The target was HRAS-like suppressor 3: MDHEEKSVKLKPGDLIEIDRGIYQHWAVYVGDGFVVHLASTSEGPGAGSMSVFTDRAMVKKEKLTDVLGNDKCRINNSKDENYHPHPAQVIVKEACGWVGTVLPYSITRQNCEHFVNVLRYGKAESRSGSTP

The starting antibody Fv had heavy (H:) and light (L:) chains, each numbered sequentially: VH: QVQLVQSGAEVKKPGASVKVSCKASGYTFTSDIMNWVRQAPRQGLEWMGMINPDSGITRYAQKFKDRVTMTRDTSTSTVYMELSSLRSEDTAVYYCARAGVVDSLTLAIDYWGQGTLVTVSS VL: DIVMTQTPLSLSVTPGQPASISCRSSESSVRKNQRPIIYWYLHKPGQPPQLLIYLIYVRLSGVPDRFSGSGSGTDFTLKISRVEAEDVGVYYCMQEEDEIFTFGGGTKVEIK

Here is the predicted structure of the unmutated complex.
């Protein structure tokens, strides 16, 4: 819909929802035009060796403009109504602390949302069972 | 419900091999990684290796790499662990254990079989 | 493969008192600028091991908030703020690195 990001200042610790068309991508703003997010690795399974895991994800710190490209985004801290956010400096410290980590699980659209919720609220959003 | 049902207890002589089976049900067999973990008497948990049931790709702990083989049969939803050149110190309970997706964030071992006692004695 | 060293080997705690369990990795993804992927499990007698904490400090849903995980570099800690009778058992840390899982040696927690 509209670009809410342009009308509101970004603060460190804000969650950013990026509209990729048929799905949403999520990132946490860490200041100075940068975000931290969980992104599929360009290597994928079998990059230089066989991988037991089907795919993997890496925590990356990138410029928001590079992550956005031409897509729209908005600040979405809506779970603040349900959970108490960590202080912004804690969110940023933990987000940056995970940068470069490769998780042993492939990216789904829900992975990136759950990752940023852990950083801001200390909780992954509960779901009724994972995929069977 | 997720169930992992293992084959029964075995008694083996030193130098022999053992093959333990683990039949999975209650989830899509090829979607999650299967691990093998053992526990010797009065000892802690020891990870042996894992297999992706879809691809058949394996990873083994260095300690077992030369003696362990893990395989699967997707038509029966069964994984197998074969340990060769058995020694008395291989006496343990052997568990299959599924690593599934936790909170849509990571893989972790979340369901365990009942265990299979393997006794190696002369 | 890494080695995970847990201390203490056993811990006897008065009910309602805190407990602290340490886990140290022989090698760390920190040298590769990666934070380690650390789990904590509780193995109660007669039950399968149960996951308590993943990603160093994230509690699994349903795990009481008296359990907390922390750590950095090669040193990781599980704390129980007030030990209850149901918390007895053997605690294990586990690390995933390069598609190898490694358990620590375990810490037995008892009520005295």

Every structure, gain, loss and neutral effect reported here was computed rather than measured.

The first trial paired H:V101Y with H:D103S in CDR-H3, and our model suggested that recognition of the target was essentially unaffected. H:V101 had rested against target Y105, whereas the larger tyrosine spanned P104, Y105 and S106 and hydrogen-bonded to the Y105 backbone. H:S103, however, lacked the backbone hydrogen bond that H:D103 had made to target H114, although H:S104 now bonded to that histidine. Gains and losses may have cancelled, and the starting design remained the incumbent, the best design so far.

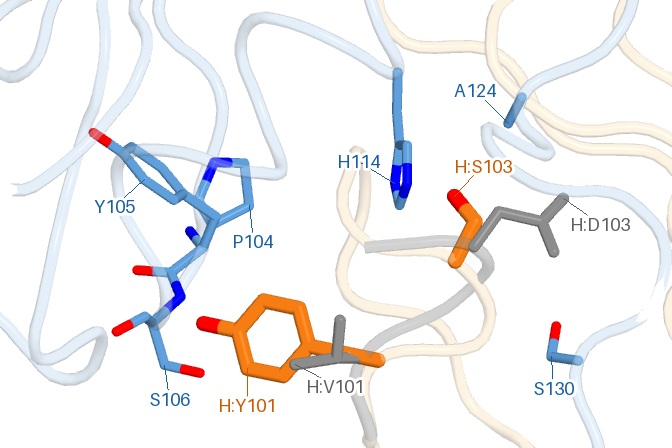
H:V101Y and H:D103S are shown near target P104, Y105, S106 and H114, with old side chains gray, new ones orange and target residues blue. Throughout, dashed lines are the polar contacts of just the one model drawn; some don't hold up in repeat predictions, and the text doesn't count them.

In the L:Y57S variant of trial 2, predicted recognition was about equal to the incumbent's. This CDR-L2 tyrosine had lain against E94 and W98 on a target helix and hydrogen-bonded to both, while the short serine kept no lasting contact. Those interactions apparently contributed little on balance, as can happen when water offers equally good hydrogen bonds. The substitution was not kept.

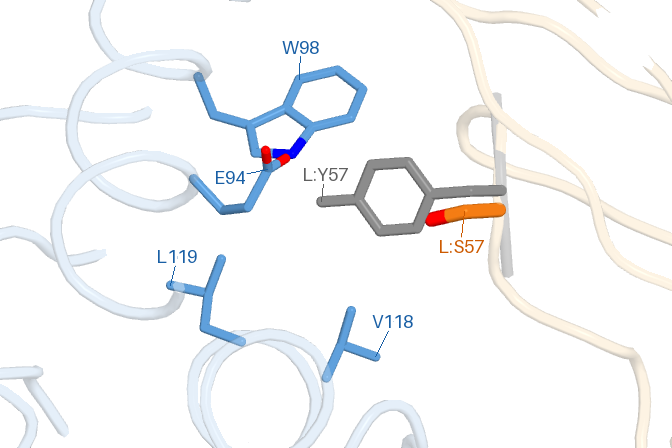
L:Y57S is shown with target E94, W98, V118 and L119.

Trial 3 introduced L:I37F in CDR-L1, and its computed binding underperformed the incumbent's. Phenylalanine met the same target strand residues as isoleucine: T101, L103 and P104. Nearby, however, L:R35 lost its backbone hydrogen bond to target T101, and H:L107 came away from target Y105. The ring probably demanded more room than the site offered, so isoleucine stayed.

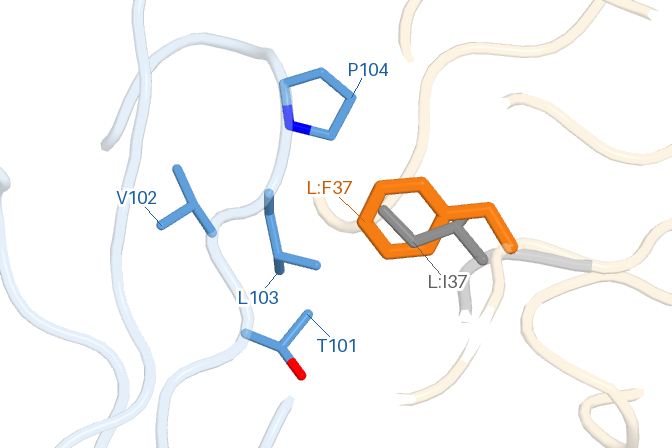
L:I37F is shown beside target T101 through P104.

Trial 4 combined H:N52E, H:V101W and L:Y57D, which the model suggested would severely hinder recognition. No reliable bound arrangement emerged, leaving only the old contacts as clues. H:N52 in CDR-H2 had hydrogen-bonded to the backbone of target V52, H:V101 had met target Y105, and L:Y57 had engaged target E94 and W98. A disrupted bond, an oversized ring or repulsion from E94 could each have contributed, and the combination was dropped.

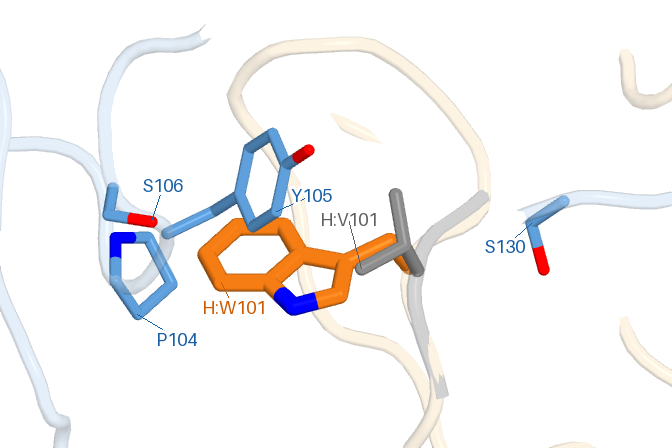
H:V101W is laid onto the earlier design's pose near target P104, Y105 and S106.

With the framework substitution L:Y54P in trial 5, modelled recognition was poorer than in the incumbent. The tyrosine had only grazed target A124, and proline made no stable contact. Elsewhere, H:L105 left target F115, and L:I37 left target T101 and L103. Proline restricts the backbone and lacks an amide hydrogen, so it may have distorted the support beneath the binding loops. Tyrosine was retained.

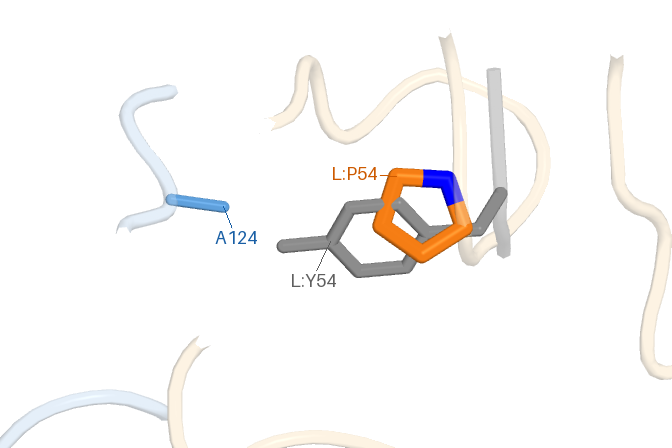
L:Y54P is shown with target A124.

In trial 6, the predicted binding of a variant carrying H:L107Y and L:R35K paralleled the incumbent's. In CDR-H3, tyrosine preserved the leucine's contacts with target F53 and P104 but not Y105. In CDR-L1, lysine maintained the arginine's salt bridge to target E94, as their shared charge would suggest, and added a bond between its backbone and that of target G97. The exchange brought no clear net benefit, and the incumbent stood.

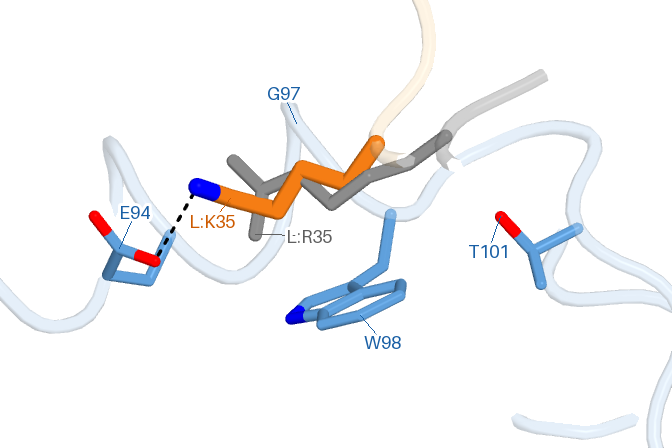
L:R35K is shown with target E94, G97, W98 and T101.

For trial 7, the model indicated that H:Y27F, H:M50G and L:I37R together greatly impaired recognition. The variant could not be placed on the target with confidence and was set aside. H:Y27 in CDR-H1 had made no persistent contact, but H:M50 in CDR-H2 had covered target V52 and F53, and L:I37 had met target T101, L103 and P104. Glycine could have left a cavity and arginine could have put charge against a largely nonpolar surface, though neither effect was isolated.

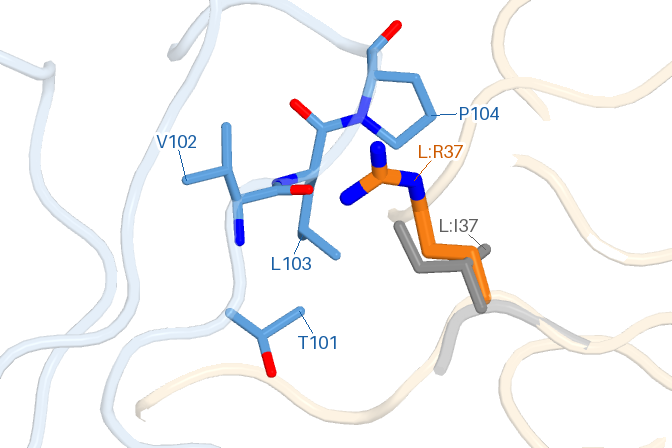
L:I37R is superimposed on the earlier design's pose beside target T101 through P104.

In the trial 8 variant, with H:V101T, H:L105F and L:Y57F, recognition was expected to be weaker than in the incumbent. H:T101 gave up target Y105 and merely brushed S106. H:F105 in CDR-H3 kept the leucine's partners, target H114 and F115, and reached V118, while L:F57, lacking a hydroxyl, held only its packing against target W98. H:D103 and H:S104 also lost packing, perhaps because the neighbouring ring displaced the loop. None of these substitutions advanced.

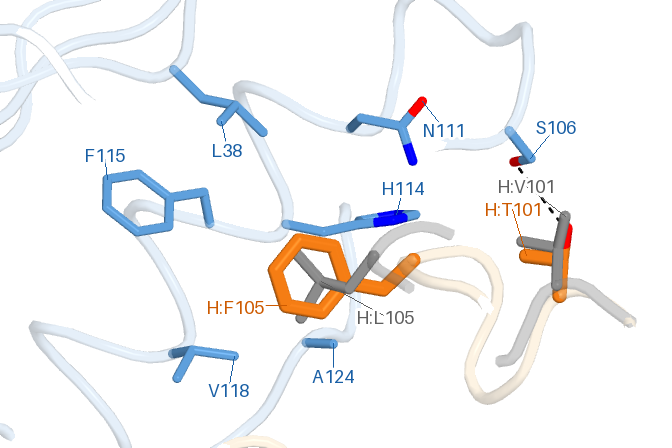
H:L105F and H:V101T are shown with target S106, H114, F115 and V118.

Trial 9 tested H:D103A alone, and its modelled binding outperformed the incumbent's. Alanine lost the aspartate's contact with target A124 but kept the hydrogen bond to target H114, which needed only the binder's backbone. Next door, H:S104 gained hydrogen bonds to Q110 and H114 on the target helix. A small, uncharged side chain may have let this version of CDR-H3 settle more closely. The variant became the incumbent.

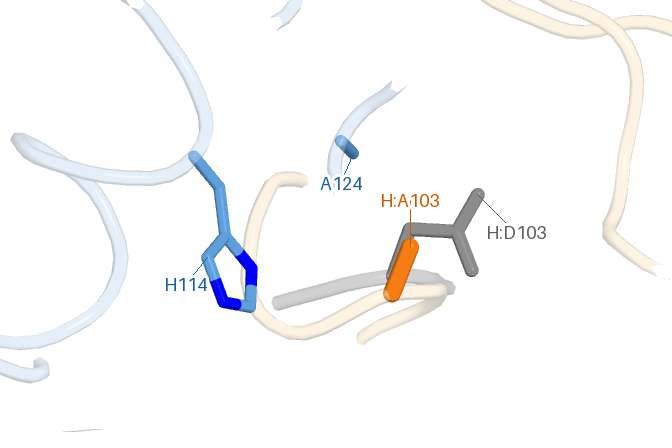
H:D103A is shown with target H114 and A124.

Our model suggested that H:L105Q, the substitution in trial 10, sharply hindered recognition. The leucine had nestled among target N111, H114 and F115, and with glutamine no dependable complex was obtained. Glutamine is similar in size but ends in a polar amide, which is costly to bury without hydrogen-bond partners. As the only change, it pointed to H:L105 as a likely hydrophobic anchor, and leucine stayed.

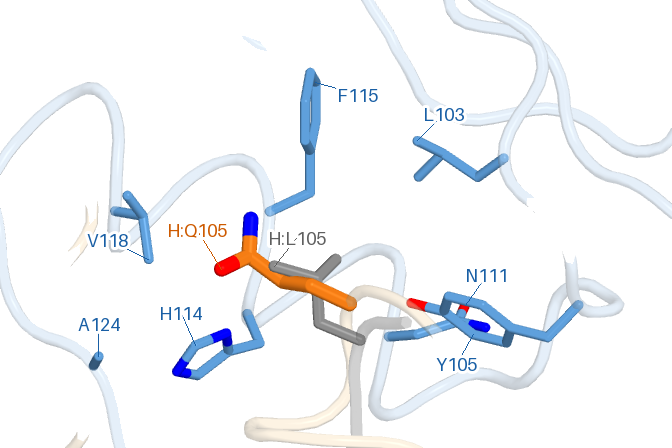
H:L105Q is shown among target L103, N111, H114 and F115.

With H:S104G and L:R35K in trial 11, predicted recognition improved over the incumbent. Glycine surrendered the serine's hydrogen bond to target Q110, kept the backbone bond to H114 and formed a main-chain bond with N111. H:T106 also bonded to the backbone of target P104, while L:K35 reproduced the arginine's contacts, including the salt bridge to target E94. Glycine's flexibility may have helped CDR-H3 adjust, but it was never tested alone. Both substitutions were carried forward.

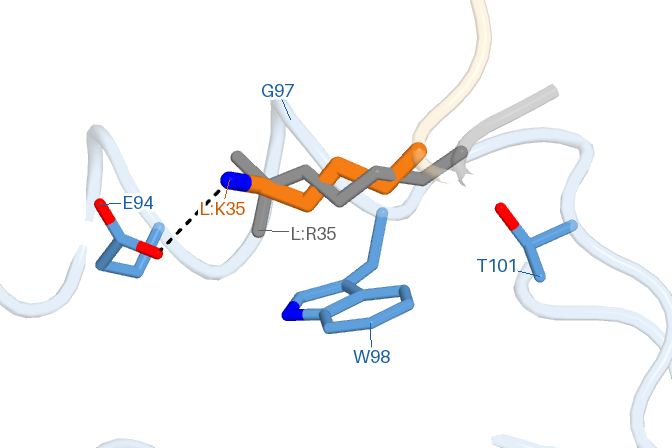
L:R35K is shown alongside target E94, G97, W98 and T101.

Trial 12 made L:E96L in CDR-L3, and the variant's computed binding surpassed the incumbent's. Glutamate had leaned on target P104, whereas leucine touched both P104 and F53. Those nonpolar rings offer a carboxylate little compensation for shedding water, so a hydrocarbon side chain plausibly suited them better. H:N52 also gained a hydrogen bond to target T54, although H:G104 lost its bond to target N111. This variant took over as the incumbent.

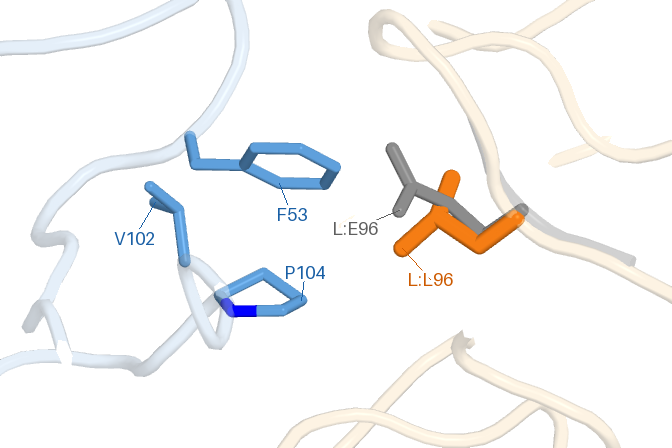
L:E96L is shown with target F53, V102 and P104.

In trial 13, the model suggested that H:N52Q weakened recognition. Glutamine still touched target V52 and hydrogen-bonded to T54, but it lost the asparagine's bond to the V52 backbone. Both side chains end in an amide, so the extra methylene probably carried that group out of position. Hydrogen bonds depend on reach as well as chemistry, and asparagine was retained.

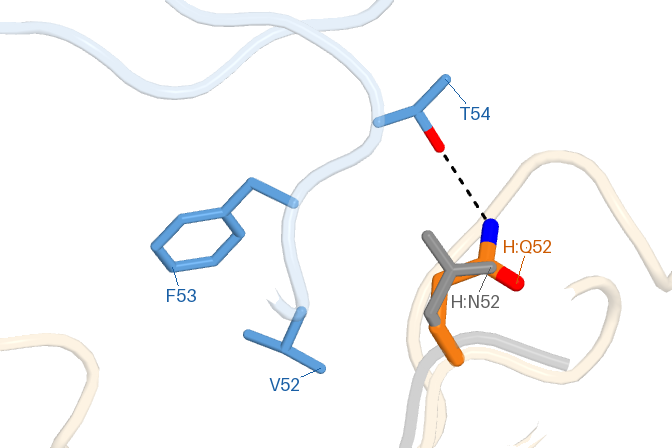
H:N52Q is shown beside target V52, F53 and T54.

Trial 14 brought together H:V101E, H:A103D and H:T106I in CDR-H3, and modelled recognition was better than in the incumbent. H:E101 traded the valine's packing on target Y105 and S106 for a hydrogen bond to the S106 backbone and contact with T108. H:I106 replaced the threonine's bond to the target P104 backbone with nonpolar packing on L103 and P104. The restored H:D103 lost the backbone bond to target H114 and only skimmed the surface. Since alanine had been favored there earlier, the other changes may have outweighed or removed a cost of aspartate. All three entered the incumbent.

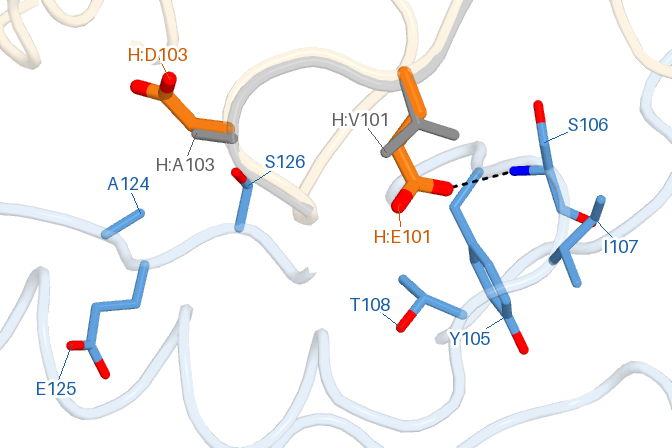
H:V101E and H:A103D are shown with target S106, T108, A124, E125 and S126.

The trial 15 variant carried H:I33V and H:N52Y, and its predicted binding fell short of the incumbent's. In CDR-H1, the smaller valine touched target Y105 where isoleucine had touched F53. H:Y52 held no steady contact, forfeiting the asparagine's bonds to target V52 and T54, and H:M50 separated from target V52 and F53. The bulky tyrosine may have pushed this target loop away, though valine could have contributed. Neither was kept.

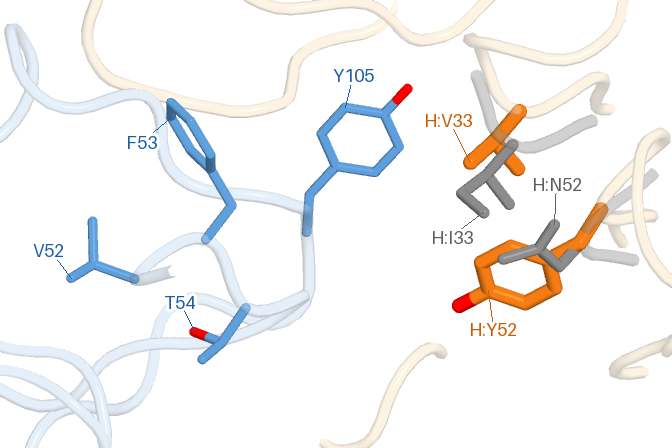
H:N52Y and H:I33V are shown with target V52, F53, T54 and Y105.

For trial 16, our model suggested that L:K35W made little difference to recognition. Tryptophan lost the salt bridge to target E94 but preserved the packing on E94, G97 and W98 and the backbone bonds to G97 and T101. Elsewhere, H:L105 slipped off target H114. Packing and backbone placement therefore seemed to matter more than charge at this CDR-L1 position. The incumbent kept its lysine.

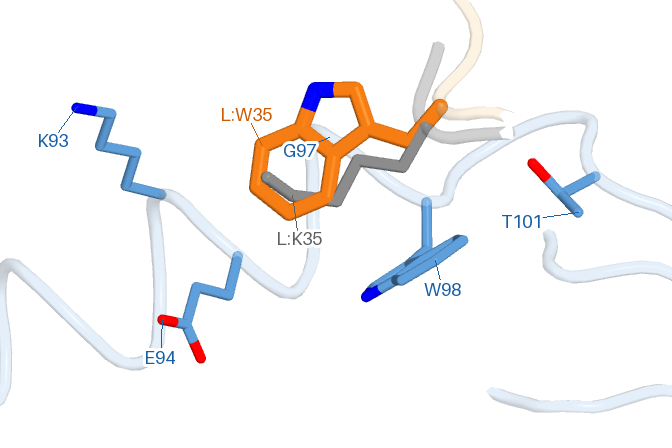
L:K35W is shown with target E94, G97, W98 and T101.

The best design overall was that of trial 14, which was predicted to bind far better than the start. It carried H:V101E, H:S104G, H:T106I, L:R35K and L:E96L, with H:D103 back at its starting identity.

Its sequence was: VH: QVQLVQSGAEVKKPGASVKVSCKASGYTFTSDIMNWVRQAPRQGLEWMGMINPDSGITRYAQKFKDRVTMTRDTSTSTVYMELSSLRSEDTAVYYCARAGEVDGLILAIDYWGQGTLVTVSS VL: DIVMTQTPLSLSVTPGQPASISCRSSESSVRKNQKPIIYWYLHKPGQPPQLLIYLIYVRLSGVPDRFSGSGSGTDFTLKISRVEAEDVGVYYCMQLEDEIFTFGGGTKVEIK

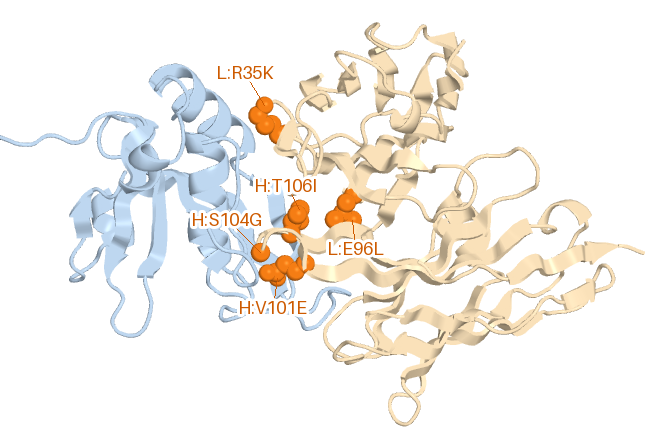
The whole final complex is shown with the target pale blue, the binder pale orange and the side chains that differ from the start as orange spheres.

Taken together, the predictions favored medium-sized aliphatic side chains against the target's nonpolar surfaces. The clearest case was H:L105, seated against target L103, N111, H114 and F115. H:I106, H:L107 and L:L96 gathered around target P104, the last two also meeting F53, while H:M50 covered target V52 and F53 and L:I37 lay against target T101.

Around that core, the favored polar contacts often involved the target's backbone: the short amide of H:N52 bonded to V52, and H:E101 to S106. Glutamate there, like the flexible H:G104 and the nonpolar H:I106, was supported only in combination. The L:K35 position accepted arginine, lysine or tryptophan, all long enough to lie along target G97 and W98, and L:Y57 tolerated serine despite its apparently useful hydrogen bonds.

The predictions disfavored a polar replacement for H:L105, a longer side chain at H:N52, extra bulk at L:I37, an acid in place of L:L96 and proline at framework L:Y54. Removing the H:M50 side chain and putting charge at L:I37 also looked risky, although those changes were only assessed together.